Designing a minibinder against an IraD/Gp25-like domain-containing protein

This site on an IraD/Gp25-like domain-containing protein posed a problem of mixed chemistry. Its largely helical surface set small alanines, glycines and serines among larger hydrophobic and charged residues, so a binder had to cover nonpolar patches without stranding polar groups. All structures and binding effects described here were predicted by computation, and none is an experimental finding.

Target sequence: MIGMDRRTGQPLSGLAHLKQSIEDILSTPLGSRRMRPEYGSRLRRMVDLPLTEGWKSAVQAEVAYALGRWEPRIRLQSVKVVAVLGGSVTLLLRGIYQNNDVQLEVQP

Starting binder, 94 residues: MSKLEEFKSIFKKLVEIIDSEDLDSEENLKLFIENMDKLVKLLKNNPDLKIEAGGKAYKITEELLRKFMQYAMGGNISDDEVEDIKKYIKLLMQ

Computed backbone of the complex, before any changes:
Amino acid sequence: MIGMDRRTGQPLSGLAHLKQSIEDILSTPLGSRRMRPEYGSRLRRMVDLPLTEGWKSAVQAEVAYALGRWEPRIRLQSVKVVAVLGGSVTLLLRGIYQNNDVQLEVQP
Amino acid sequence: MSKLEEFKSIFKKLVEIIDSEDLDSEENLKLFIENMDKLVKLLKNNPDLKIEAGGKAYKITEELLRKFMQYAMGGNISDDEVEDIKKYIKLLMQ
Repeated sequence: MIGMDRRTGQPLSGLAHLKQSIEDILSTPLGSRRMRPEYGSRLRRMVDLPLTEGWKSAVQAEVAYALGRWEPRIRLQSVKVVAVLGGSVTLLLRGIYQNNDVQLEVQP
Repeated sequence: MSKLEEFKSIFKKLVEIIDSEDLDSEENLKLFIENMDKLVKLLKNNPDLKIEAGGKAYKITEELLRKFMQYAMGGNISDDEVEDIKKYIKLLMQ
């Protein structure tokens, strides 16, 4: 599937479109889309909470849940929180995309 | 109360939060994370914690806990894991 770059309006394909979709899902607050209020994730609200080991595990579970629901093109195998800085989270995602192992770093 | 019973008690609270209320309310999300933290700490302090089913004992790990939560939230689990996850959740909810 070929999608569109949200910033430039240019076509994206392959892995670049997948990464943009993942970042869109994870950065979209639940309820913020009137026509699809269940789209998105709780991630943005979680970054304001205490950064405990339970927080890290909960964030990783939420990311897996949201992508499992909204991004079927990747078969997600692991999610790791690799950095938290200034309310921003950096995630390392591993999975299978079009029968290939992929590794994506995202900052939703 | 045994450590497994303590784990089950907290796990049931997590499932109730997921099932019965809007998880993205500020208070429910805070409660979810607080109870996840309790479970993660319990697993770290009790590395031999196991659940028994069908004559086998299965170690409860943080990775398995995350898969329990993903499934409980309605997430996709691979077909070859889903029956095991359902079994473990049933045992934890007893």

Every replacement was made in the binder, and the starting design served as the current lead until something displaced it.

1. Replacing L to F at position 23, F to Q at position 68 and Q to E at position 70 put predicted binding far below the current lead. Binder L23 had rested against target R42, and Q70 against target A64, but the variant could not be placed reliably. F68 had no lasting target contact, so its loss may have disturbed the binder's own packing, though this trial could not separate the three.

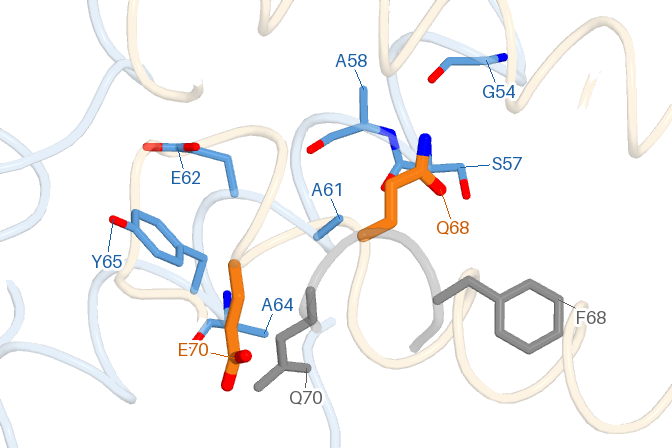
Q to E at position 70 and F to Q at position 68 are overlaid on the earlier pose near target A61, A64 and Y65, with old side chains gray, new ones orange and target residues blue. Throughout, dashed lines are the polar contacts of just the one model drawn; some don't hold up in repeat predictions, and the text doesn't count them.

2. Built into the current lead, S to E at position 9 and T to D at position 61 loosened predicted binding. Both added negative charge, in helix 1 and a loop respectively, and the binding mode became uncertain. Neither original residue had steadily touched the target, so contacts did not explain the loss.

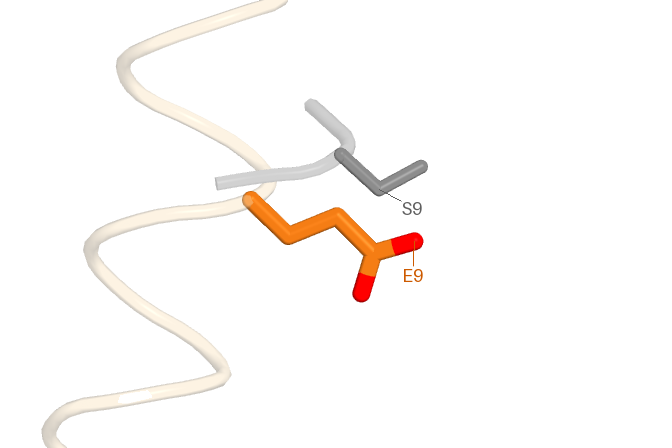
S to E at position 9, with no target residue near enough to draw.

3. The variant with D to E at position 37 and Q to M at position 70 showed poorer modelled binding. Binder D37, in helix 2, had hydrogen bonded to target T52 and the backbone of target G54. A longer acid might have strained that arrangement, but with no dependable complex to inspect, the methionine was equally suspect.

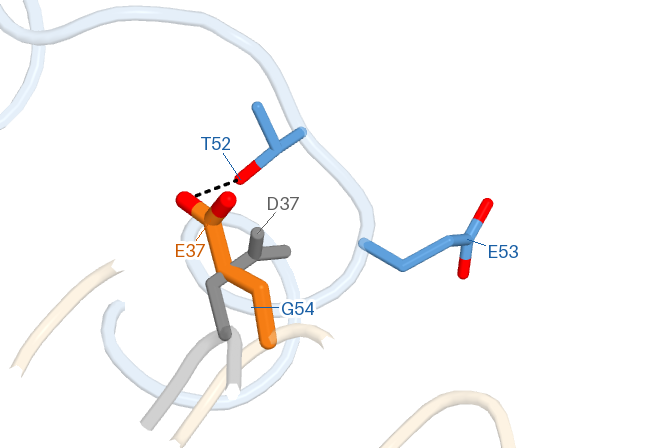
D to E at position 37, beside target T52, E53 and G54.

4. Against the current lead, S to K at position 78 was predicted to lose on binding. This loop serine had made no consistent target contact, and the variant's placement was unclear. Repulsion between the new lysine and nearby target R75 was conceivable, but no contact demonstrated it.

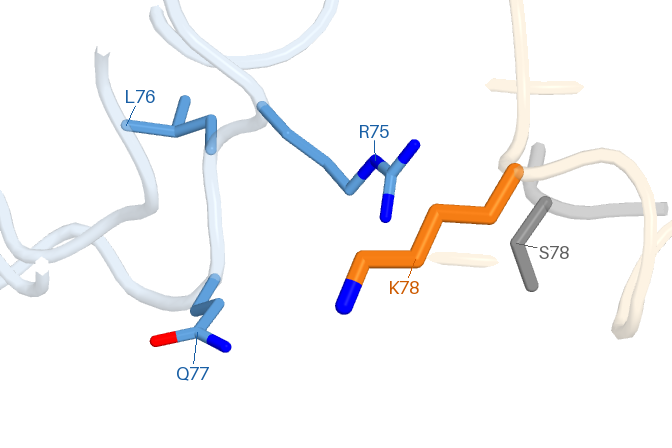
S to K at position 78, near target R75, L76 and Q77.

5. Predictions for S to E at position 9, L to F at position 23 and Q to E at position 70 placed the variant above the current lead. Binder F23 kept the contact with target R42, offering an aromatic ring of the kind that often suits arginine. E70 lay against target Y65 as well as A64, E9 stayed off the interface, and binder L29 lost its contact with target M46. All three were carried forward, with no way to credit one alone. Two had also appeared in trial 1, which cast suspicion on the glutamine at position 68, although position 9 differed too.

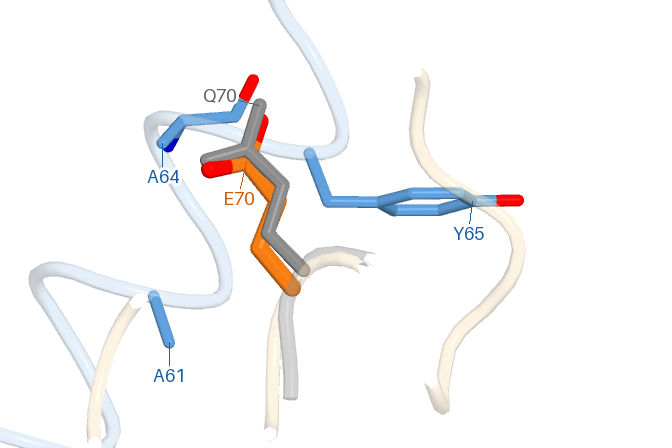
Q to E at position 70, beside target A61, A64 and Y65.

6. Introducing F to L at position 23, D to E at position 24 and I to Q at position 33 greatly weakened computed binding. Binder D24 had formed salt bridges with target R42 and R45, while I33 had nestled against target L49 and W55. No trustworthy complex emerged. Lengthening the acid, making a hydrophobic contact polar and removing the ring beside target R42 could each have contributed.

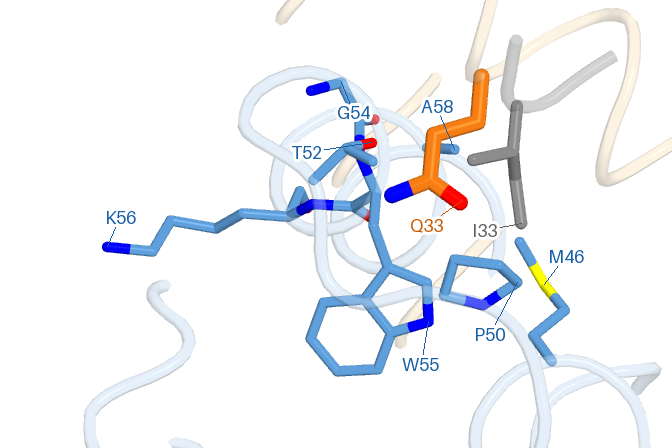
I to Q at position 33, overlaid on the earlier pose near target M46, T52 and W55.

7. The variant carrying D to E at position 37, P to E at position 47 and E to S at position 81 showed much poorer predicted binding, with no settled orientation. Of the original residues, only D37 had engaged the target, hydrogen bonding to its T52 and to the backbone of its E53 and G54. Those bonds may have suffered, or losing the proline may have slackened a binder loop.

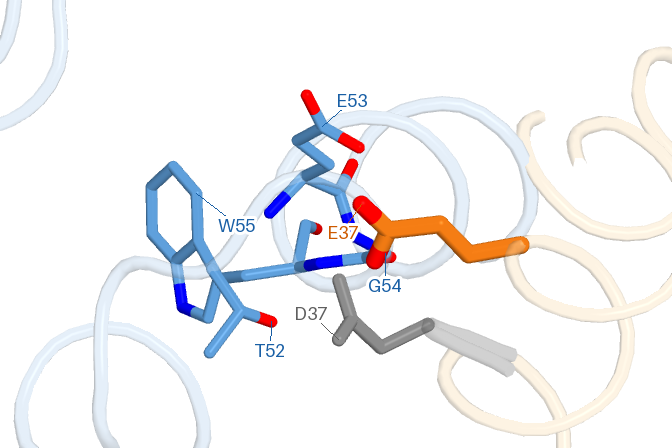
D to E at position 37, overlaid on the earlier pose near target T52, E53, G54 and W55.

8. Against the current lead, M to V at position 73 lost heavily on predicted binding. Binder M73, in helix 3, had lain across target A61 and Y65, and this replacement alone left the complex ill defined. Valine is shorter, branches near the backbone and is less suited to helices, so its shape may have mattered as much as its size.

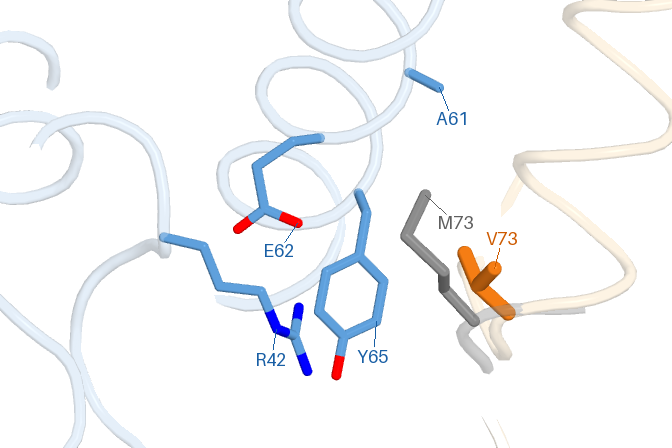
M to V at position 73, overlaid on the earlier pose near target R42, A61, E62 and Y65.

9. Modelling placed D to L at position 24, D to Q at position 37 and E to I at position 70 far below the current lead. Together they removed three interface carboxylates, and no convincing arrangement remained. Leucine could not reproduce the salt bridges to target R42 and R45, a plausible cause, but contacts around target T52 and Y65 were also at stake.

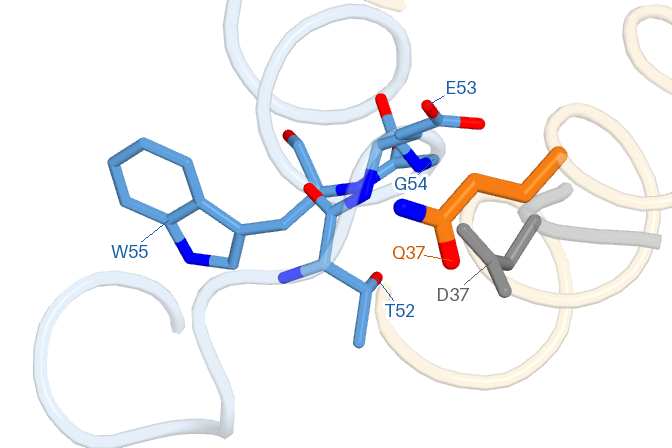
D to Q at position 37, overlaid on the earlier pose near target T52, E53 and G54.

10. Engineered into the current lead, F to G at position 32 and I to L at position 33 sharply loosened predicted binding. Binder F32 had covered target A58, next to I33 on target L49 and W55. Glycine removes the ring and tends to destabilize helices, which could explain why the variant found no clear position, though the leucine could not be ruled out.

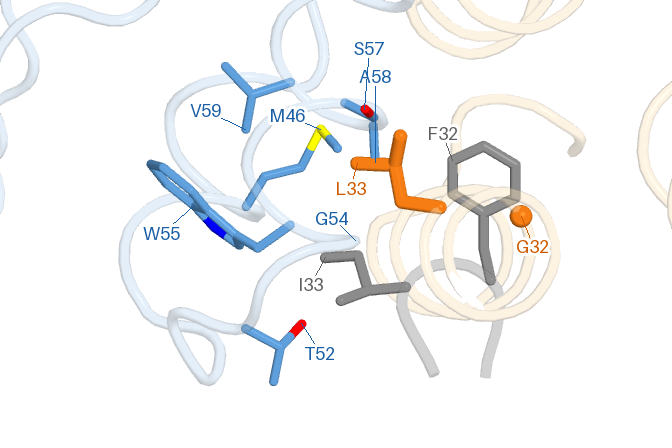
F to G at position 32 and I to L at position 33, overlaid on the earlier pose near target M46, W55 and A58.

11. The variant with M to Q at position 36, R to H at position 66 and G to L at position 74 showed far poorer computed binding. Binder M36 had spread over target G54, S57 and A58, R66 had hydrogen bonded to target S57, and G74 had just grazed target Y65. The new geometry was unresolved, leaving added polarity, shorter reach and loop crowding as possible causes.

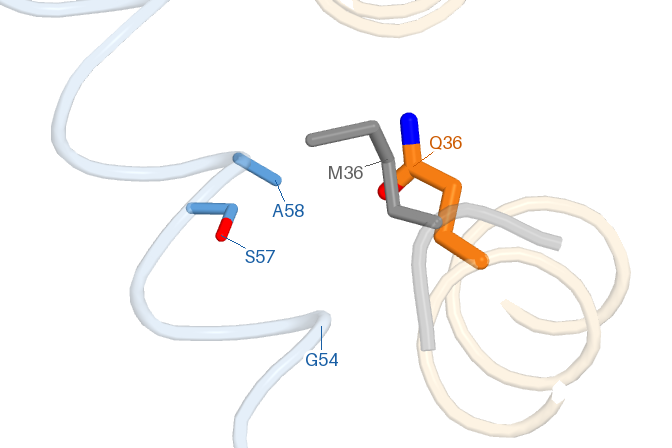
M to Q at position 36, beside target G54, S57 and A58.

12. Against the current lead, T to D at position 61 won on predicted binding and was kept. Neither side chain held a steady target contact, so any benefit was presumably indirect. The same replacement had been part of the loss in trial 2, where binder F23 and E70 were absent, so its value may have depended on the surrounding sequence.

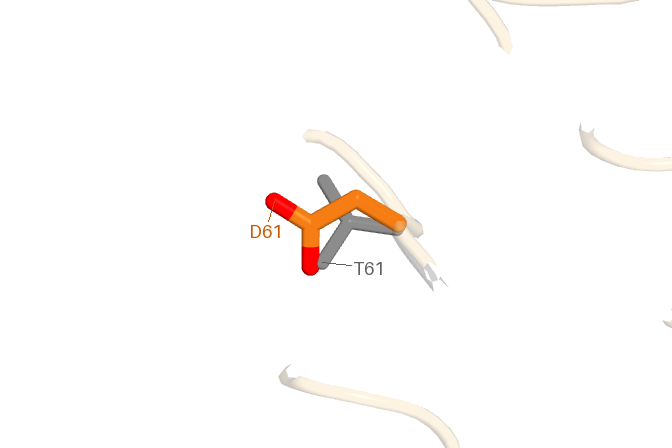
T to D at position 61, with no target residue near enough to draw.

13. Predicted binding for D to G at position 37, M to Q at position 73 and G to A at position 74 fell far below the current lead. Glycine had no side chain to bond with target T52 and the adjoining backbone, and glutamine put an amide where methionine had met target A61 and Y65. Either could have hurt, as could the added loop methyl, but the modelled complex was too uncertain to tell.

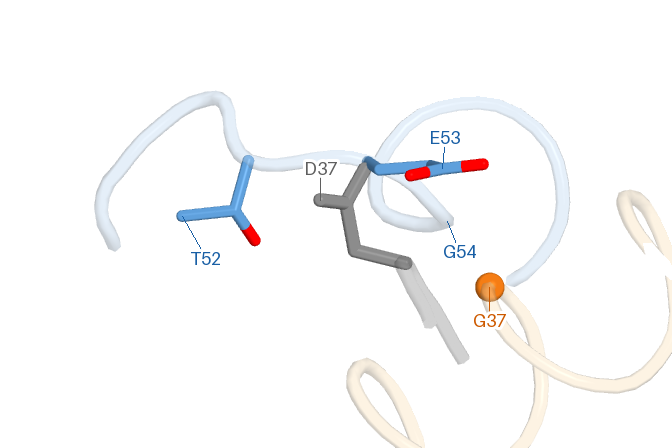
D to G at position 37, beside target T52, E53 and G54.

14. Introduced alone, I to R at position 33 severely weakened predicted binding. The isoleucine had sat against target L49 and W55, whereas the arginine variant had no reliable fit. That hydrophobic patch probably could not accommodate a long, charged side chain.

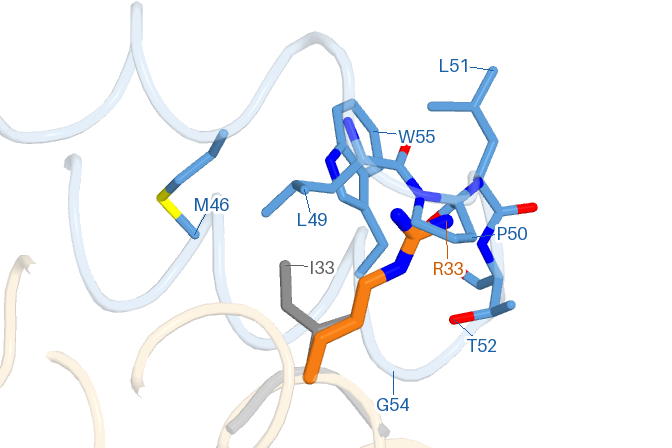
I to R at position 33, overlaid on the earlier pose near target M46, L49 and W55.

15. The variant with D to E at position 37 and M to A at position 73 showed better predicted binding and became the current lead. The binder shifted on the target. E37 kept the hydrogen bond to target T52 but gave up those to the backbone, while A73 met target Y65, G68 and R69. Binder F23 gained contacts with target L30 and Y65 and a backbone hydrogen bond to target R42. In exchange, D24 stopped leaning on target R42, and I33 left target L49 and W55. Alanine, small and comfortable in a helix, may have allowed a seating that valine did not. That seating might also have suited E37, previously seen only in losing variants, but neither replacement was tested alone.

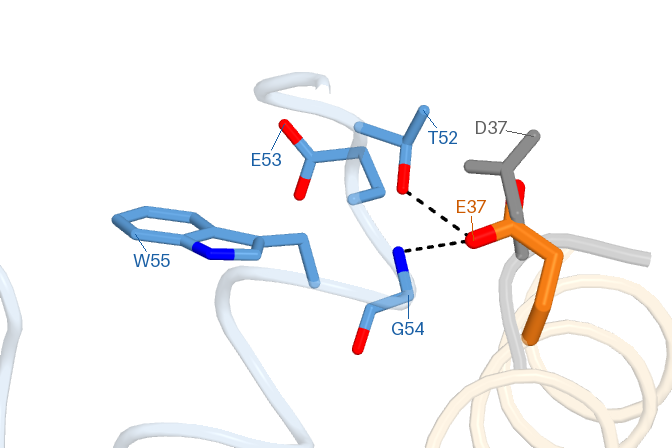
D to E at position 37, beside target T52, E53, G54 and W55.

16. Against the current lead, F to L at position 32, E to D at position 70 and G to S at position 74 were predicted to lose badly. Binder F32 had still covered target A58, E70 had moved onto target L76, and G74 had brushed target G68. The variant's orientation was doubtful. The shorter side chains may have fallen short of their partners, or serine may have restricted the loop.

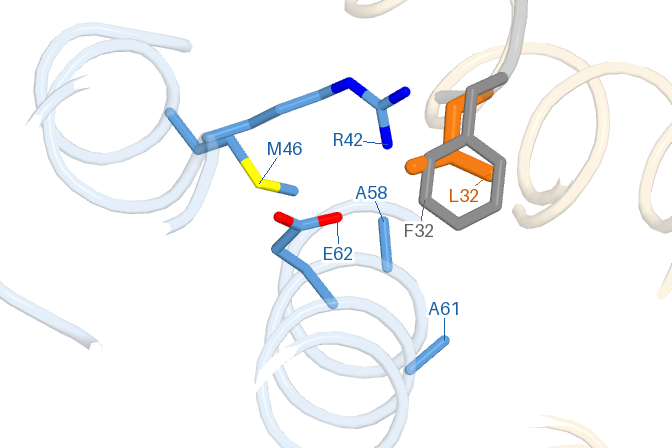
F to L at position 32, near target M46, A58 and A61.

The best design came from trial 15, and its predicted binding was far better than the start's, with a confidently modelled interface. It carried the new residues E9, F23, E37, D61, E70 and A73.

Final binder: MSKLEEFKEIFKKLVEIIDSEDFDSEENLKLFIENMEKLVKLLKNNPDLKIEAGGKAYKIDEELLRKFMEYAAGGNISDDEVEDIKKYIKLLMQ

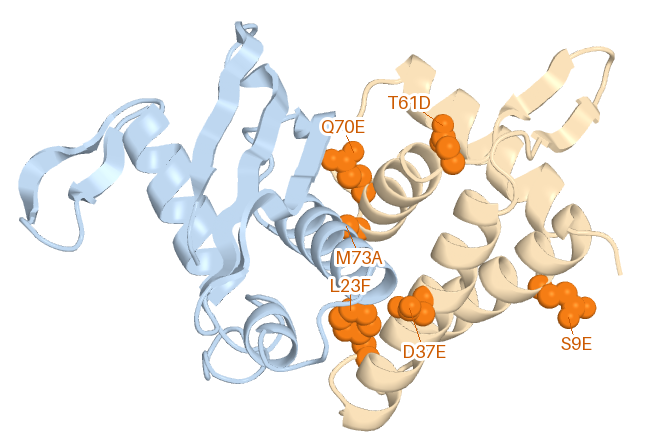
The final complex, with the target pale blue, the binder pale orange and side chains that differ from the start as orange spheres.

The predictions favored a binder loop with an aromatic residue at position 23, against target L30, R42 and Y65, and an aspartate at 24 paired with target R45. Along binder helix 2, they favored hydrophobic L29, F32, I33 and M36 over the surface around target M46 and A58, followed by an acid at 37 bonding to target T52. On helix 3, the best design had R66 bonding to the backbone of target L76 and Q77, M69 on target A61 and Y65, E70 on target L76, and a small alanine at 73, favored in combination with E37. Away from the interface, aspartate at 61 helped once E9, F23 and E70 were present.

The clearest things to avoid, each tested alone, were arginine at binder position 33, valine at 73 and lysine at 78. On the weaker evidence of combined replacements, the predictions also favored keeping the rings at 32 and 68, the acids at 24 and 37, and the glycine at 74.